# Reading a minibinder interface on an SCP2 domain

A tryptophan near the end of the target chain offers a broad aromatic surface, part of a site that also includes helical leucines and charged side chains. The target is an SCP2 domain-containing protein from a Gemmatimonadota bacterium, and the design is an 89-residue minibinder. All structures and binding outcomes here are computed, not measured.

Target sequence: MLQVLSLRGLLEAIAPELTERLRKAKQATGEIGLRVRGETVGLAWDGERLTVGEGKGDWVEIGQDGVMKMVLGLVPVEQVVEGEREDVAMLRAAFPVQGTATGVWG

Starting design: GRLIFIIEKDKNSPNPDYDVIIKDLDTGKTYEFDYEYKPEEPFLSPAFSLLTVFGNLYRKLQKISGSNLDILDMVLSKDGLLVAVVEKN

Here is the predicted structure of the unmutated complex.
Amino acid sequence: MLQVLSLRGLLEAIAPELTERLRKAKQATGEIGLRVRGETVGLAWDGERLTVGEGKGDWVEIGQDGVMKMVLGLVPVEQVVEGEREDVAMLRAAFPVQGTATGVWG
Amino acid sequence: GRLIFIIEKDKNSPNPDYDVIIKDLDTGKTYEFDYEYKPEEPFLSPAFSLLTVFGNLYRKLQKISGSNLDILDMVLSKDGLLVAVVEKN
């Protein structure tokens, strides 16, 4: 049967891409938690590698719909993070808004 | 209205093809098609290609329908299947 990944598992699976985005952006080191439906997943950026973990520090609240849209690059991070946060630069670099890539319907 | 997306890379194709199923739970209609997607640069994670394909389909559907679309859930399997539940408002 289908074995699904949690949000943590999803982020771990795409962490290589997130790492490359943060490297390319020359993002300052930092940590931030994503709190979704009462669970926190931590993102820790050490300048070379993004690590996904439990999230023991500061965190931002995001709804389920919002976190999925952020991961997919459908909306700016600022639109889905709850509250006014100035310190979302790492999230903005990891999850930029993306346009549609070319595909062919078959 | 509620849609279910099911996306899987076609293991039997030499091309970057994805099998897509969209089931409309309001009408009972099922749409089934191939979607070809070749990124300009290879992804470092295979999971990201499935996410990208779903994101492309979501953007196109949103544009065509003119509807707000809520992603109620989106999961990946370890076997390379993406399943998403989307609500039209």

Each round mutates the baseline, the best design so far. Residues belong to the binder unless marked as the target's.

## Round 1

With L57M and L76M, does the binder become less sticky?

Result: No, predicted binding is about equal, so the baseline stays. M57 still touches target W105. M76 keeps its backbone hydrogen bond to target L5 and its packing on target L10, though it stops packing against the former.

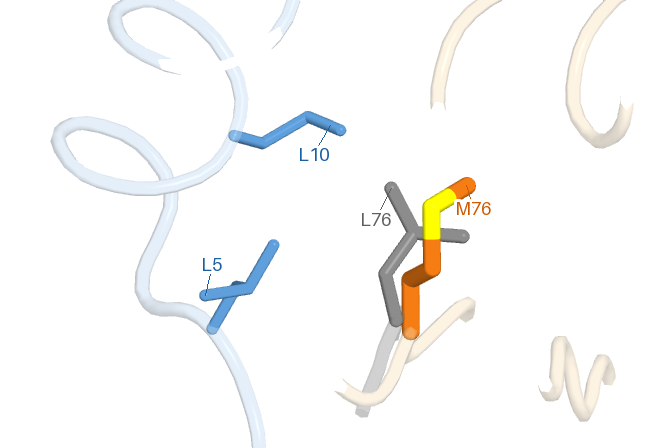
L76M, with the old side chain gray, the new one orange, and target L5 and L10 blue. Dashes in these pictures mark polar contacts in a single prediction; the text counts only contacts that most of the models share.

## Round 2

Would you expect M74F and L76K to destabilise the complex?

Result: Yes, it is predicted to be far less stable. The binder's strand shifts its pairing: F74 takes over the backbone bond to target L5, while K76 pairs with target Q3. These positions lose their nonpolar contacts with target L72 and L10, respectively.

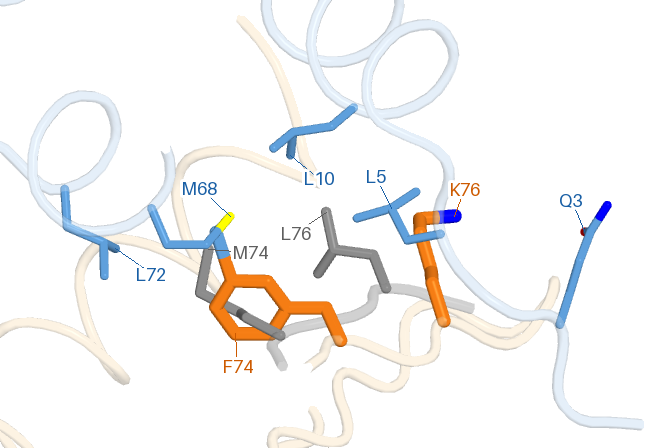
M74F and L76K with target Q3, L5, L10, M68 and L72.

## Round 3

True or false: D34E with R59Y binds less tightly than the baseline.

Result: True, predicted binding is far weaker, with no reliable placement of the binder. D34 only grazes the target, whereas R59 hydrogen-bonds to the backbone of target L72 and Q98, making its loss the likelier cause.

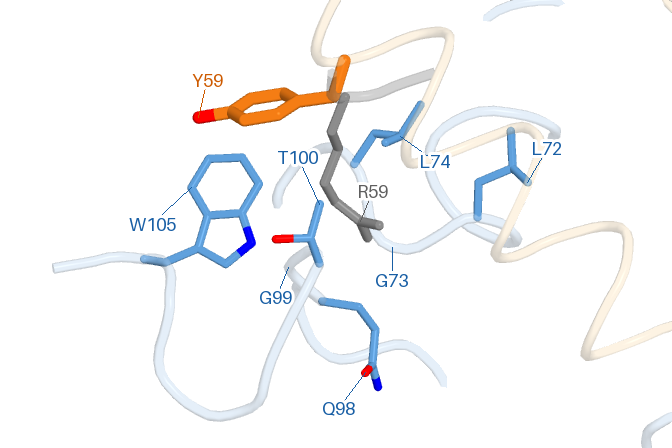
R59Y among target L72, L74, Q98, G99 and T100.

## Round 4

Do L76V and S77T make the binder less sticky?

Result: No, it is predicted to be stickier and becomes the baseline. V76 preserves the contacts with target L5 and L10, and T77 touches target Q3 as well as L2. Both are beta-branched residues, which favor strands and may steady this pairing.

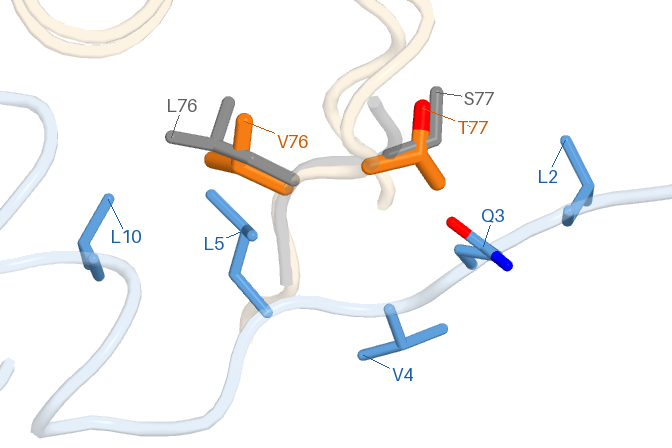
L76V and S77T beside target L2, Q3, L5 and L10.

## Round 5

Should L51Y, R59Q and I71K destabilise the complex?

Result: Yes, predicted stability falls sharply, and no trustworthy arrangement emerges. In the baseline, L51 lies against target I14, V71 and L72, and I71 against target M68. Added bulk or charge may suit these nonpolar surfaces poorly, though losing R59 could also matter.

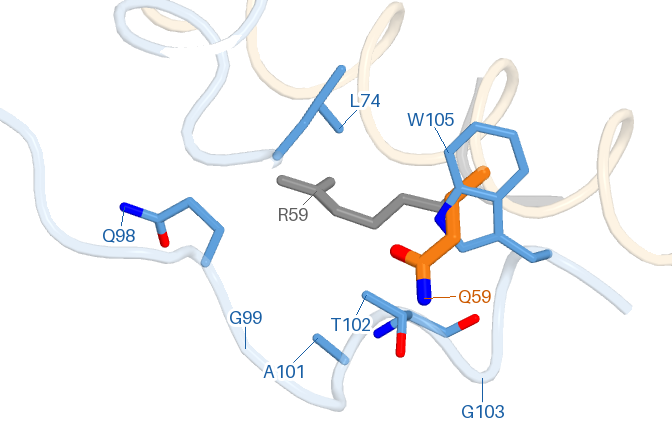
R59Q, overlaid on the earlier pose, with target L74, Q98 and G99.

## Round 6

True or false: F48Q, K60L and K63W together loosen binding.

Result: False; predicted binding tightens, and all three join the baseline. Q48 gives up packing on target I14 but hydrogen-bonds to target R21, a sensible match for a charged patch. L60 meets target W105 without lysine's charge, while W63 makes no lasting contact. No single mutation can take the credit.

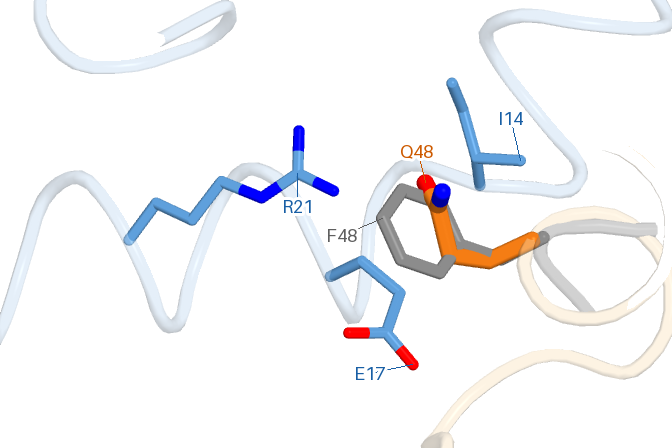
F48Q with target I14, E17 and R21.

## Round 7

Is the binder less sticky with R59Y and L60E?

Result: Yes, it is predicted to be less sticky. Y59 touches target T100 but loses arginine's contacts with target L74, Q98 and G99. E60 adds a hydrogen bond to target W105, apparently without making up the difference.

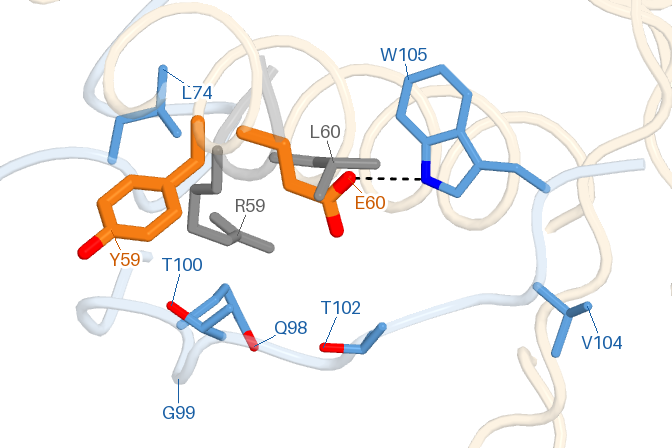
R59Y and L60E with target L74, Q98, T100 and W105.

## Round 8

Would you expect S45N and F54P to destabilise the complex?

Result: Yes, the predicted loss is large, leaving no dependable pose. Baseline S45 hydrogen-bonds to target A13 and E17, and F54 rests on target L72. Proline may disrupt the binder's helix, and asparagine may fit the loop poorly.

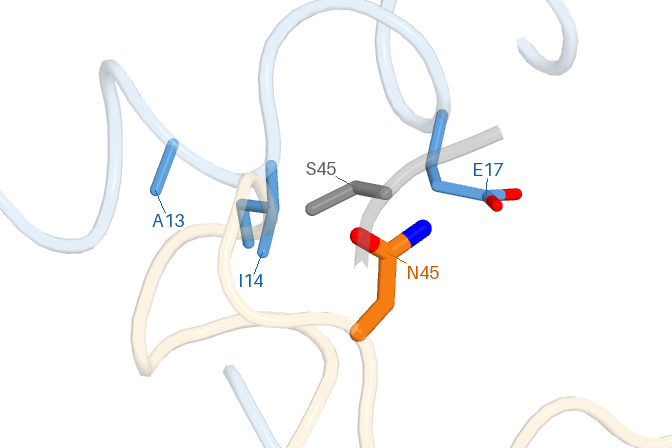
S45N, overlaid on the earlier pose, with target A13, I14 and E17.

## Round 9

True or false: K38I with R59Y binds less tightly.

Result: True, computed binding is much weaker, and the binder's position is uncertain. K38 has no regular partner on the target, so suspicion falls on removing R59 and its bond to target Q98.

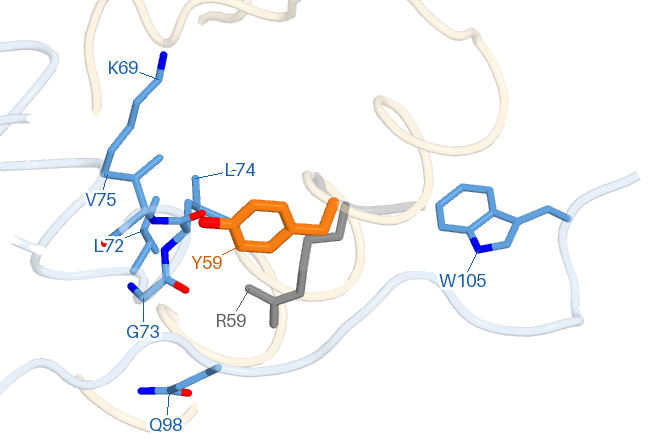
R59Y, overlaid on the earlier pose, with target L72, L74 and Q98.

## Round 10

Do L51V and L60W cost the binder stickiness?

Result: Yes, predicted binding weakens. The shorter V51 retains target V71 and L72 but no longer reaches target I14, which may explain the decline. W60 touches target W105, as leucine does.

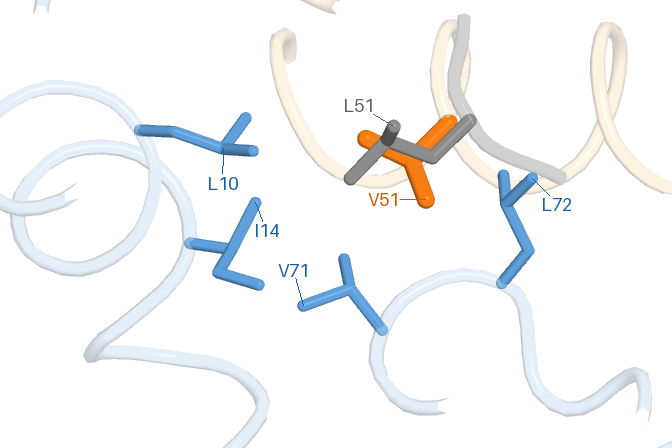
L51V with target L10, I14, V71 and L72.

## Round 11

Are I71R and M74I likely to destabilise the complex?

Result: Yes, severely in the prediction, which yields no convincing complex. I71 and M74 both cover target M68, and M74 also reaches target L72. Arginine's charge or isoleucine's branching could spoil this nonpolar fit.

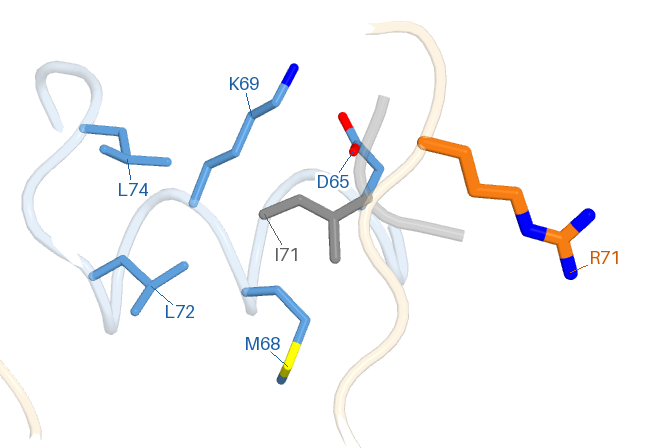
I71R, overlaid on the earlier pose, with target D65, M68 and K69.

## Round 12

True or false: S45A, L69M and I71V weaken binding.

Result: True, predicted binding drops steeply, with no settled pose. Alanine lacks the hydroxyl that S45 offers the backbone of target A13. L69 and I71 bond to target K69 and D65 through their own backbones, so those substitutions are harder to interpret.

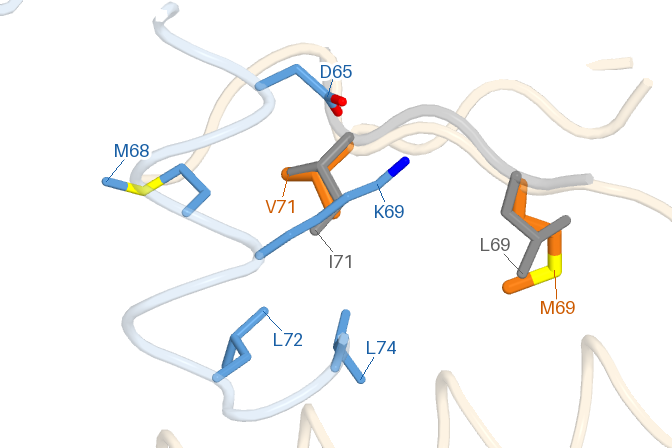
I71V and L69M, overlaid on the earlier pose, with target D65, M68 and K69.

## Round 13

With F54W and L60F, does the binder become less sticky?

Result: Yes, it is predicted to be far less sticky. Yet W54 still meets target L72, and F60 still meets target W105. The contacts do not explain this loss.

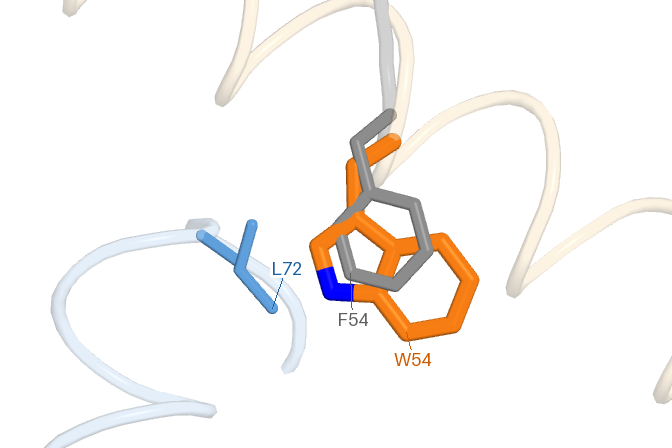
F54W beside target L72.

## Round 14

Would you expect D34N, G55R and R59Y to destabilise the complex?

Result: No, predicted stability is about the same, and the baseline stays. R55 hydrogen-bonds to target Q98 and the backbone of target L72 and G99. Y59 here retains the contacts of R59, while N34 makes no steady contact. The new arginine plausibly compensates for the old one from a helical turn away.

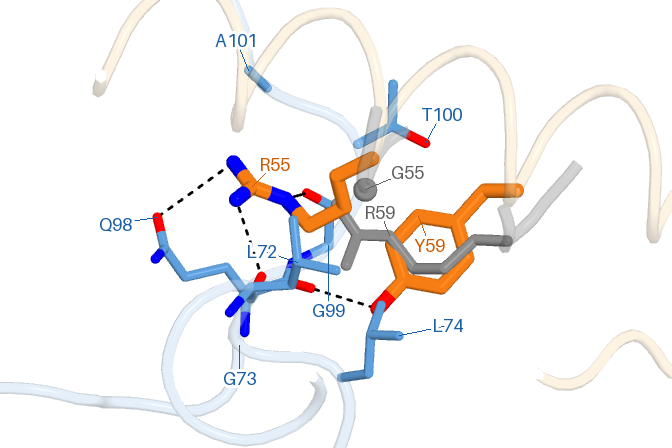
R59Y and G55R with target L72, L74, Q98, G99 and T100.

## Round 15

True or false: L51F, Y58H and V75M loosen binding.

Result: True, modelled binding is far weaker, with no credible placement. All three original residues touch nonpolar side chains: L51 meets target I14, V71 and L72, Y58 meets target L74, and V75 meets target V4. Any of these fits could be disturbed.

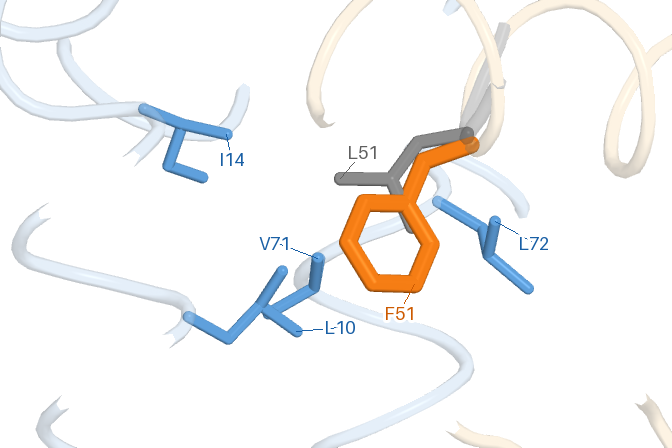
L51F, overlaid on the earlier pose, with target L10, I14, V71 and L72.

## Round 16

Is the binder less sticky with F43Q, Y58V and W63R?

Result: Yes, predicted binding is weaker. Q43 and R63 only brush the target, and L44 loses contact with target E20. V58 still touches target L74 but may cover it less well than tyrosine's ring.

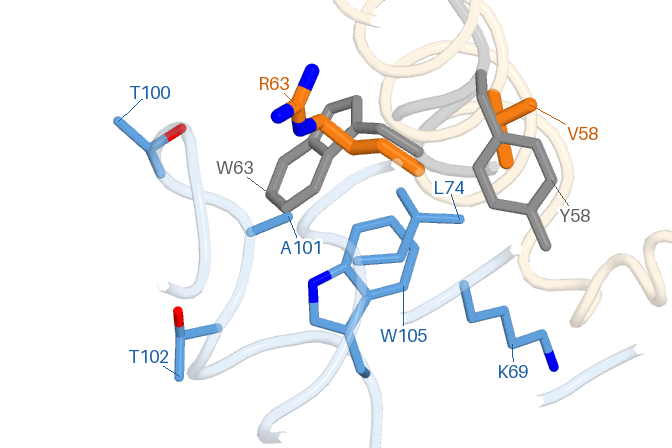
Y58V and W63R with target L74, T100 and W105.

## Round 17

Should G55E, L61F and I64V destabilise the complex?

Result: Yes, predicted stability drops greatly, leaving the pose unresolved. L61 and I64 have no steady target contacts, but G55 sits close to target L72 and L74. Since arginine fits there in round 14, glutamate's negative charge near backbone carbonyls seems a likelier problem than its size.

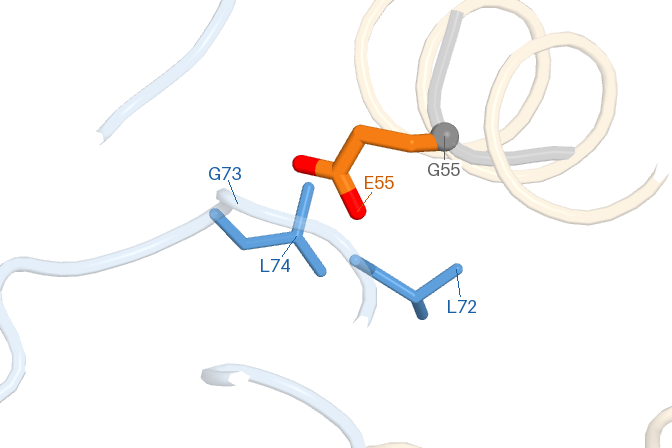
G55E, overlaid on the earlier pose, with target L72, G73 and L74.

## Round 18

True or false: L44A, R59Y and W63R weaken binding.

Result: True, by a wide predicted margin. A44 loses packing on target E17 and E20, and neighboring S45 loses its bond to target E17. Y59 also drops the bond to target Q98, so two separate patches suffer. R63 makes no lasting contact.

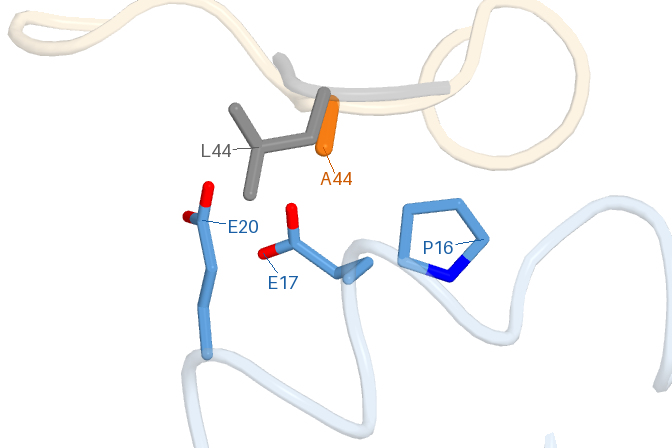
L44A with target P16, E17 and E20.

## Round 19

Do F54M, W63Q and I71F make the binder less sticky?

Result: No, predicted stickiness is about equal, and the baseline stays. M54 keeps the contact with target L72, and Q63 has no steady partner. F71 reaches beyond target M68 to target K69, L72 and L74, but the broader contact brings no net gain.

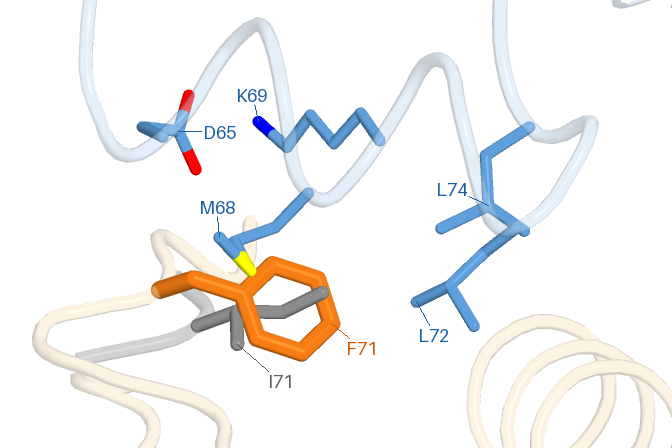
I71F with target D65, M68, K69, L72 and L74.

## What does this target want from a binder?

The best design comes from round 6 and carries F48Q, K60L, K63W, L76V and S77T. It is predicted to bind far better than the start, with a confidently modelled interface.

Final design: GRLIFIIEKDKNSPNPDYDVIIKDLDTGKTYEFDYEYKPEEPFLSPAQSLLTVFGNLYRLLQWISGSNLDILDMVVTKDGLLVAVVEKN

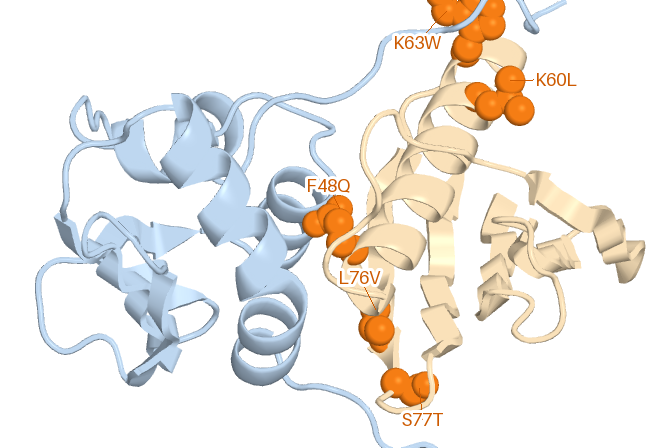
The final complex, with the target pale blue, the binder pale orange and side chains that differ from the start as orange spheres.

The predictions favor a binder strand paired with the backbone of target Q3 and L5, with beta-branched residues at 76 and 77. They also favor nonpolar side chains at binder positions 51, 54, 71 and 74, covering target I14, M68, V71 and L72. Leucine fares best at 51, while Y58 covers target L74 and L60 meets target W105.

Around these contacts, the favored design uses L44 and S45 to hold the target helix near E17, and Q48 to hydrogen-bond to target R21. It also directs an arginine toward target Q98 from position 59, a role that position 55 may be able to fill.

The predictions disfavor removing that arginine without a replacement, placing positive charge at binder position 71 or 76, putting proline or tryptophan at 54, or shrinking L44, S45 or Y58. Because every round combines mutations, these preferences remain inferences about the individual positions.